# Designing a nanobody against a DUF3887 domain-containing protein

How do you bind a surface that mixes acidic side chains, hydrophobic patches and strand backbone? That is the problem posed by this site on a DUF3887 domain-containing protein. Polar groups that give up water need new partners, while nonpolar ones need a close fit.

Target sequence: MSFSTVDFKVFEKKLASAVDSAGSLDEIEAWLRAQQGVKSVQLTDYLMKSNPPQREFIVEFKMQNGSTVKKIVNIFDLGNRQFEFHELRDE

Starting nanobody (VHH): EVQLVESGGGLVQTGDSLRLSCAASGSDISDNSVAWFRQAPGKQRELVARVTKSGNTGYADFAKVRFTISRDTAKQTVYLQMSSLRPEDTAVYYCAVFADNRLYWGQGTQVTVSS

The two are predicted to dock like this:
């Protein structure tokens, strides 16, 4: 299975739901790695000091045409093992 | 545009109960995660309680026993029921709603707990 551009809107909705129920960044990372078409996932060392703070994953997707696309996932860290999805954006 | 107005704060005694309210407009709170945060002088704003889109609740450790978050979607209002209040609960309490990939804040309501 691989990604088309329409699939990212569906993926984003599923990701937001997974983040809502996650109890750790490790759980979010594991969920991302488990999705069909995801080639790699890296939680970066970057901590955006917004209020609330944000963490960032770099995710590579295998596209239908055989190419790879990198996108950034930003997650609000609410504290107390709670998270809220912010955005899926291009690098 | 989402607008949030907190009310119900005030000066209370240690051990008292207090209910905070947050009136929301510009978005349907049944479709969004809603939360209460607080900020004491000189400290960072911290999560108190949250209700997810699916209706699951989450609490900070200090709040798990003493505080209850709820919402009334017909009134578009989020509540924080606080009991057994302590001086360390003194803070400005902020309502928050995550809508349209943004986190919206109210102006806050002051809670002061005297010993």
């Amino acid at each position: 299975m691989s990604f088309s551009t329409v699939d990212f809107k569906v993926f984003e909705k599923k990701l937001a739901s997974a983040v809502d129920s996650a109890g750790s960044l490790d759980e979010i990372e594991a969920w991302l790695r488990a999705q069909q078409g995801v080639k790699s996932v890296q939680l970066t060392d970057y901590l955006m000091k917004s209020n609330p703070p944000q963490r960032e994953f770099i995710v590579e997707f295998k596209m239908q045409n055989g190419s790879t696309v990198k996108k950034i996932v930003n997650i609000f860290d609410l504290g107390n093992r709670q998270f809220e999805f912010h955005e899926l954006r291009d690098e | 545009e989402v607008q949030l107005v907190e009310s119900g704060g005030g000066l209370v005694q240690t051990g008292d109960s207090l209910r905070l309210s947050c009136a929301a407009s510009g978005s349907d709170i049944s479709d969004n995660s809603v939360a209460w945060f607080r900020q004491a002088p000189g400290k960072q704003r911290e999560l108190v309680a949250r209700v997810t889109k699916s209706g699951n609740t989450g609490y900070a450790d200090f709040a798990k026993v003493r505080f209850t978050i709820s919402r009334d979607t017909a009134k578009q209002t989020v509540y924080l029921q606080m009991s057994s209040l302590r001086p360390e609960d003194t803070a400005v309490y902020y309502c928050a709603v995550f809508a349209d990939n943004r986190l919206y804040w109210g102006q806050g309501t002051q809670v002061t707990v005297s010993s």

Numbering runs sequentially along each chain, not by an antibody scheme. Every mutation is in the nanobody, and each mutant is compared with the parent, meaning the best design so far. All structures and effects here are computational predictions, with no experiment to confirm them.

## 1. Phe98Lys

Phe98 in CDR3 rests against the target's Phe76 and Glu84. Lysine here is predicted to be deleterious. It contacts target Glu84 and His86 and hydrogen-bonds to the Phe85 backbone, but leaves Phe76. Those polar contacts probably cannot repay the lost aromatic packing.

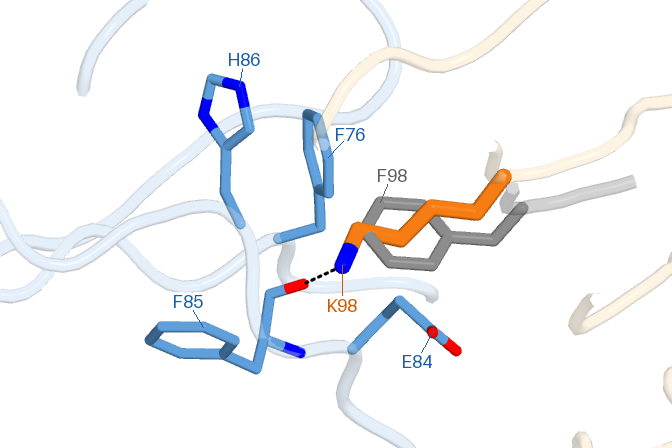
Phe98Lys, with the old side chain gray, the new one orange, and target Phe76, Glu84, Phe85 and His86 blue. These views use one predicted model apiece and draw its polar contacts as dashes; some don't hold up in repeat predictions, and the text doesn't count them.

## 2. Thr57Leu

Thr57 in CDR2 has no consistent contact with the target. The mutation is predicted to be neutral. Leucine finds no partner either, so its extra hydrophobic surface apparently goes unused.

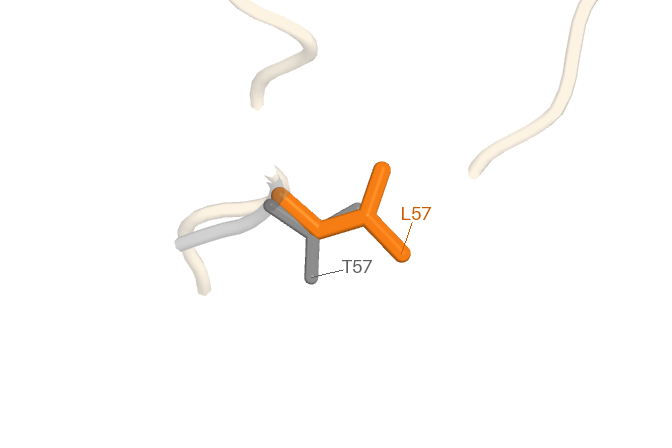
Thr57Leu, with no target residue near enough to draw.

## 3. Ser33Val + Arg50Ser + Tyr59Ile

Ser33 in CDR1 hydrogen-bonds to target Glu84. In CDR2, Arg50 forms salt bridges with target Asp20 and Glu84, lies against Leu78 and hydrogen-bonds to the Phe83 backbone, while Tyr59 grazes target Asn80 and Gln82.

The calculation strongly disfavors this mutant and yields no reliable binding arrangement. Stripping the acids of their partners is a plausible cause, though this mutant alone cannot apportion the blame.

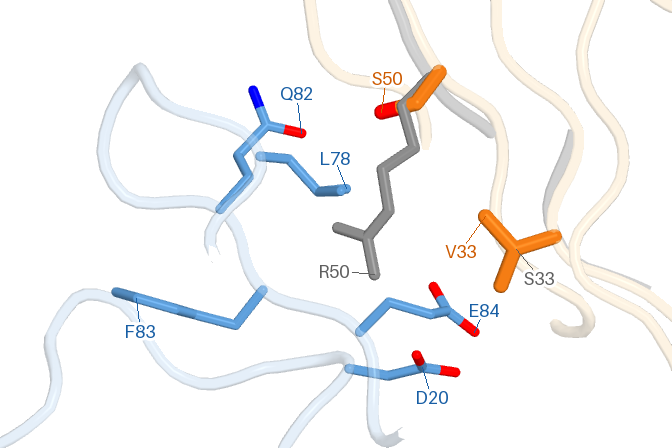
Arg50Ser and Ser33Val, laid onto the parent's pose, with target Asp20, Leu78, Gln82, Phe83 and Glu84.

## 4. Lys53Pro

Lys53 in CDR2 only brushes target Asp20. The proline mutant ranks higher and becomes the parent. Proline makes just as little contact, although the nanobody's Arg50 now also packs against target Glu84. Because proline restricts the backbone, it may steady the loop in a useful shape.

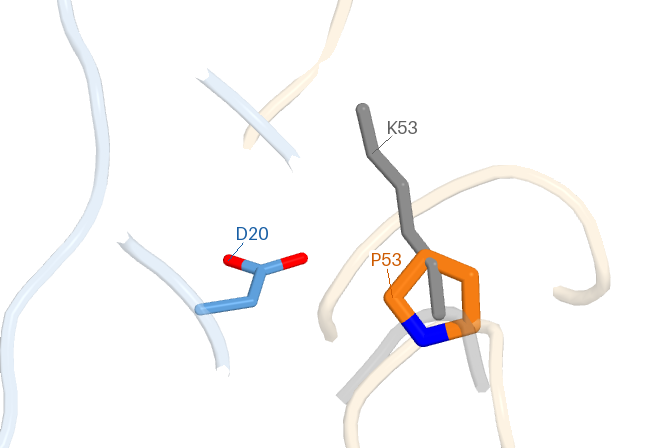
Lys53Pro beside target Asp20.

## 5. Asp100Arg

Asp100 in CDR3 has no regular partner on the target. Arginine is predicted to bind more tightly and is carried forward. It forms a salt bridge with target Glu12. Elsewhere, the nanobody's Phe37 meets target Pro52, and its Asn101 pairs backbone to backbone with target His86. Replacing a negative charge with a long, positive side chain probably suits this acid-bearing surface.

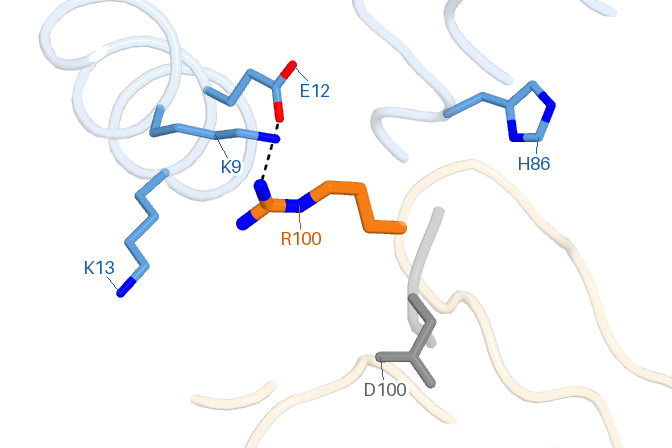
Asp100Arg with target Lys9, Glu12, Lys13 and His86.

## 6. Arg102Gly

Arg102 in CDR3 makes only glancing contact with target His86. Glycine ranks about level with the parent, which stays. It has no steady contact, suggesting that the arginine contributes little. The salt bridge from Arg100 to target Glu12 also disappears, so that bridge may not fully explain the previous gain.

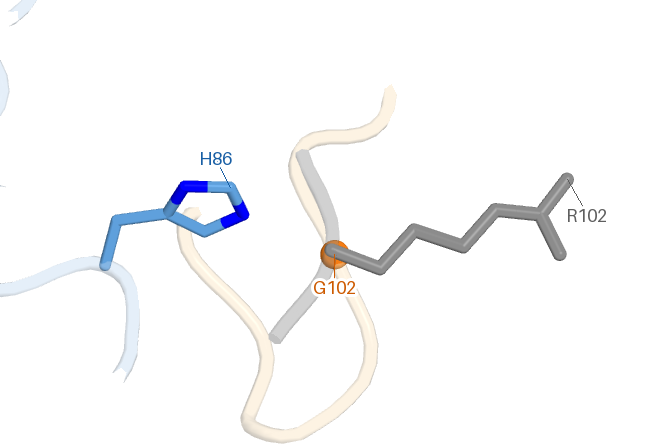
Arg102Gly near target His86.

## 7. Arg50Ser

In the current parent, Arg50 bridges target Asp20 and Glu84, packs against Leu78 and Glu84, and hydrogen-bonds to Gln82 and the backbones of Asp20 and Phe83. Serine is predicted to be highly deleterious, and no dependable docking emerges. This mutation alone is therefore enough to undo the modelled complex, presumably because serine has neither the reach nor the charge to join the target's helix and strand.

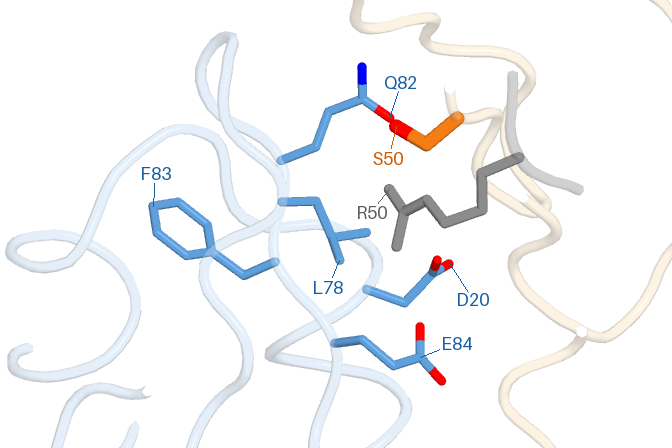
Arg50Ser with target Asp20, Leu78, Gln82, Phe83 and Glu84.

## 8. Thr52Val

Thr52 in CDR2 sits against target Asp20. The calculation has no real preference between this mutant and the parent, which is retained. Valine has nearly the same shape and keeps the contact, so the hydroxyl seems dispensable. The bridge from Arg100 to target Glu12 again drops out at no evident cost.

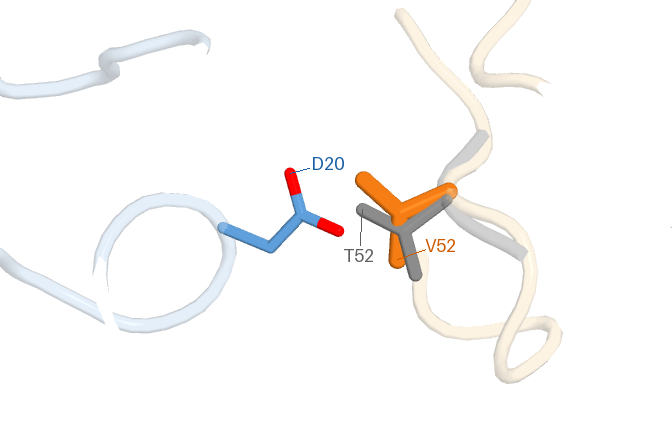
Thr52Val against target Asp20.

## 9. Ser33Asn

Ser33 offers its small hydroxyl to target Glu84. The asparagine mutant ranks far lower, even though it hydrogen-bonds to both Asp20 and Glu84 on the target. Meanwhile, Arg50 loses its packing against Glu84, and the Phe37 and Arg100 contacts vanish. The larger amide may crowd the acids that Arg50 engages, but the contacts alone do not explain so large a drop.

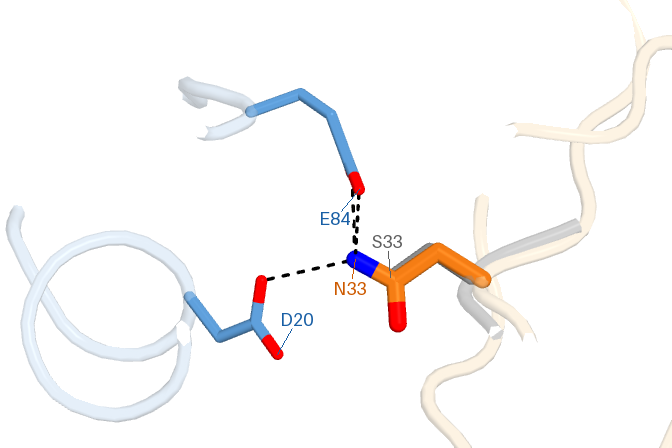
Ser33Asn with target Asp20 and Glu84.

## 10. Arg50Leu

Arg50 combines salt bridges to target Asp20 and Glu84 with packing against Leu78. With leucine, the design is predicted to bind much more weakly. The nanobody shifts, the leucine hardly reaches target Leu78 and Glu84, and Tyr59 loses its backbone hydrogen bond to target Gln82. Together with the serine result, this suggests that the position needs arginine's length and charged tip.

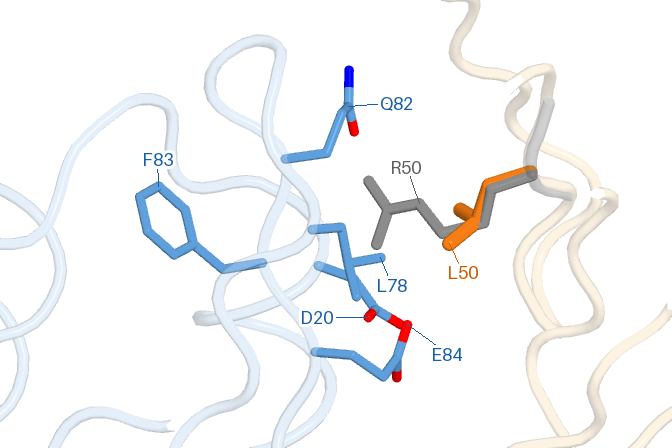
Arg50Leu with target Asp20, Leu78, Gln82, Phe83 and Glu84.

## 11. Phe98Leu

Phe98 now covers target Phe76, Leu78 and Glu84. Leucine is disfavored by the calculation. It still reaches Phe76 and Glu84 but loses Leu78, which the nanobody's Leu47 touches instead. Since lysine also ranks lower, the broad, flat ring probably fits this patch better than an aliphatic chain does.

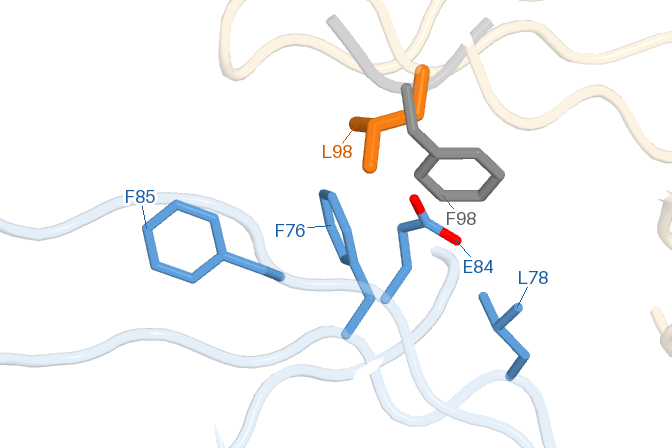
Phe98Leu with target Phe76, Leu78, Glu84 and Phe85.

## 12. Leu103Met

Leu103 in CDR3 nestles against target Pro52 and Phe76. Methionine ranks lower. It touches the same residues, but the Phe37 and Arg100 contacts are lost, as is the backbone pairing of Asn101 with target His86. The longer, more flexible chain may seat CDR3 less well.

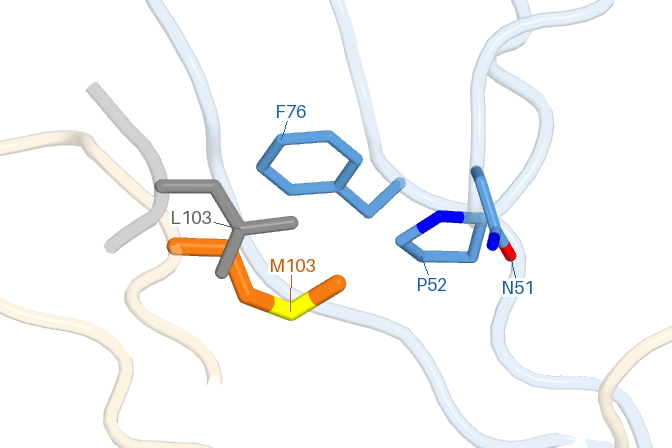
Leu103Met with target Asn51, Pro52 and Phe76.

## 13. Thr52Pro + Asn101Gly + Leu103Ile

Thr52 contacts target Asp20, and Leu103 contacts target Pro52 and Phe76. Asn101 in CDR3 pairs with the backbone of target His86 and leans on Glu87.

The combination is strongly disfavored by the calculation. The new proline and isoleucine keep their predecessors' partners. Gly101 still hydrogen-bonds to His86, but without the backbone pairing or the Glu87 contact. Proline's rigidity or isoleucine's branching near the backbone could distort a loop, though no mutation can be singled out.

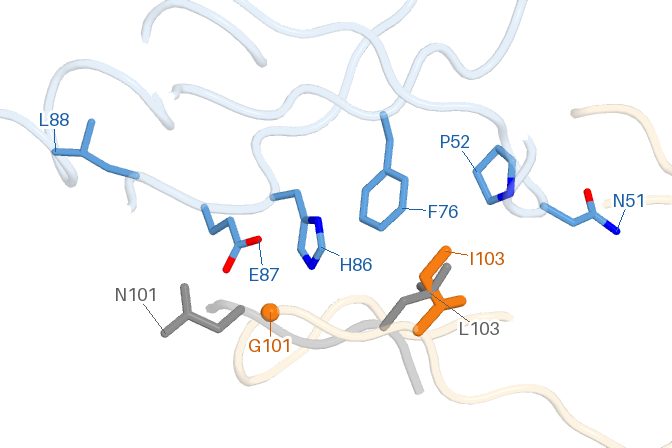
Leu103Ile and Asn101Gly with target Asn51, Pro52, Phe76, His86, Glu87 and Leu88.

## 14. Arg102Phe

Arg102 lies at the edge of the interface, skimming target His86. Phenylalanine is predicted to be neutral, so the parent is unchanged. The ring makes equally slight contact. With glycine also tolerated, side-chain size and charge seem to matter little here.

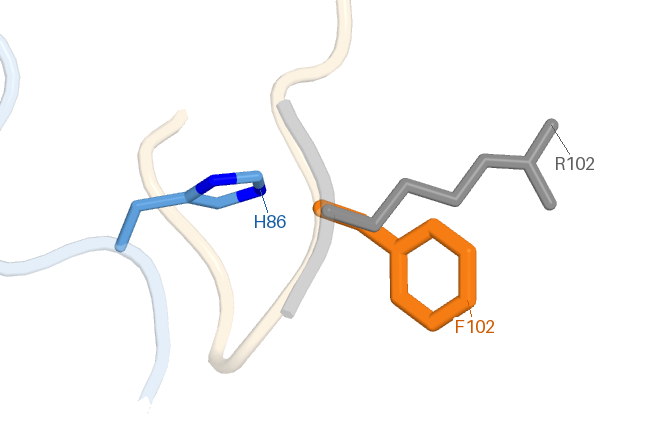
Arg102Phe near target His86.

## 15. Thr52Val + Asn101Gly + Arg102Ala

Thr52 rests on target Asp20, Asn101 engages the target's His86 backbone and Glu87, and Arg102 scarcely meets His86. This combination is predicted to be beneficial and becomes the parent.

Val52 keeps the Asp20 contact. Gly101 preserves the backbone pairing, and both it and Ala102 use their backbones to hydrogen-bond to His86. Arg100 also packs against target Phe85. Smaller residues may let CDR3 settle closer to the strand. Thr52Val is neutral alone, which points toward the CDR3 changes, but neither is isolated. Asn101Gly also appears in the strongly disfavored mutant 13, so its context matters.

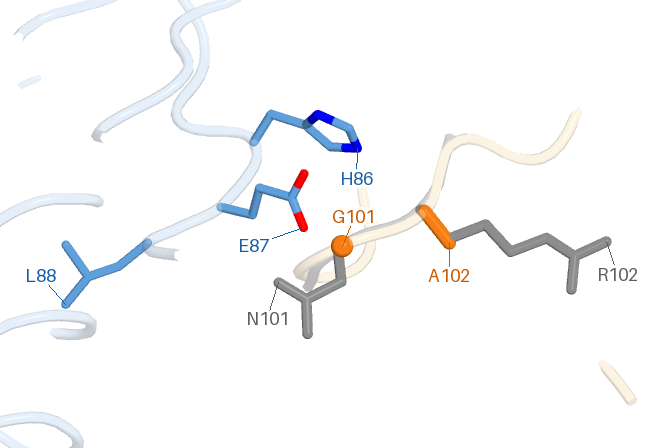
Asn101Gly and Arg102Ala with target His86, Glu87 and Leu88.

## 16. Leu103Tyr

In this parent, Leu103 packs against target Phe76. Tyrosine is predicted to bind far more weakly. It makes broader contact, touching target Pro52, Phe76 and Leu78 and hydrogen-bonding to Glu84, and new framework contacts appear. However, the nanobody's Phe98 loses Leu78, Phe37 loses Pro52 and Arg100 loses Glu12. The bulky ring probably intrudes on its neighbors' space, so extra contacts need not mean a better fit.

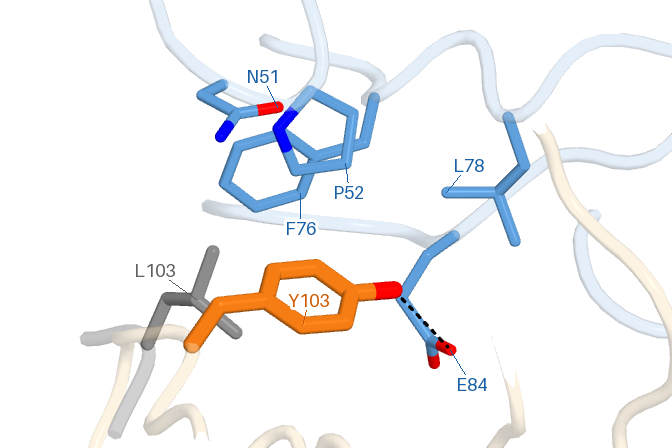
Leu103Tyr with target Asn51, Pro52, Phe76, Leu78 and Glu84.

## What this target wants from a binder

The best design is mutant 15, carrying Thr52Val + Lys53Pro + Asp100Arg + Asn101Gly + Arg102Ala. It ranks far higher than the start, and its interface is predicted with confidence.

Final sequence: EVQLVESGGGLVQTGDSLRLSCAASGSDISDNSVAWFRQAPGKQRELVARVVPSGNTGYADFAKVRFTISRDTAKQTVYLQMSSLRPEDTAVYYCAVFARGALYWGQGTQVTVSS

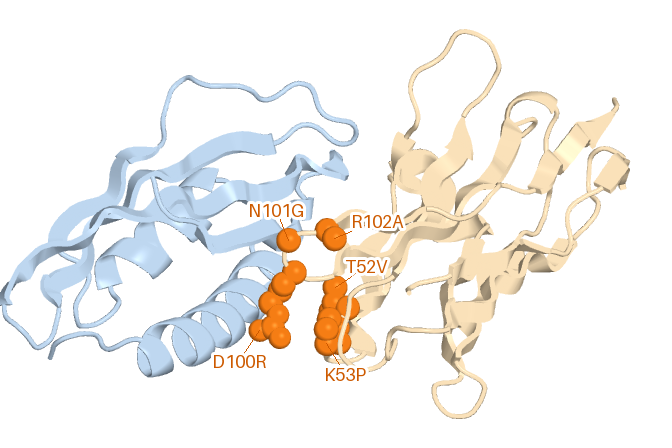
The final complex, with the target pale blue, the nanobody pale orange and side chains that differ from the start as orange spheres.

The predictions favor a polar core in which the nanobody's Arg50 spans target Asp20 and Glu84, with a small Ser33 hydrogen-bonding to Glu84. Beside it, they favor an aromatic Phe98 over target Phe76 and Leu78, and a leucine at 103 against Phe76. Supporting contacts come from Phe37 on target Pro52, Leu47 and Tyr59 on target Gln82, and Asp61 on target Asn80.

Around that core, the calculation prefers proline at 53, arginine at 100 near target Glu12, and, as a set, Val52 with Gly101 and Ala102, the last two meeting target His86 through their backbones. Positions 57 and 102 tolerate the single mutations tried but gain nothing from them.

The predictions argue against shortening and neutralizing Arg50, enlarging Ser33, removing the ring at 98, or putting a longer or bulkier side chain at 103, even when the replacement adds hydrogen bonds.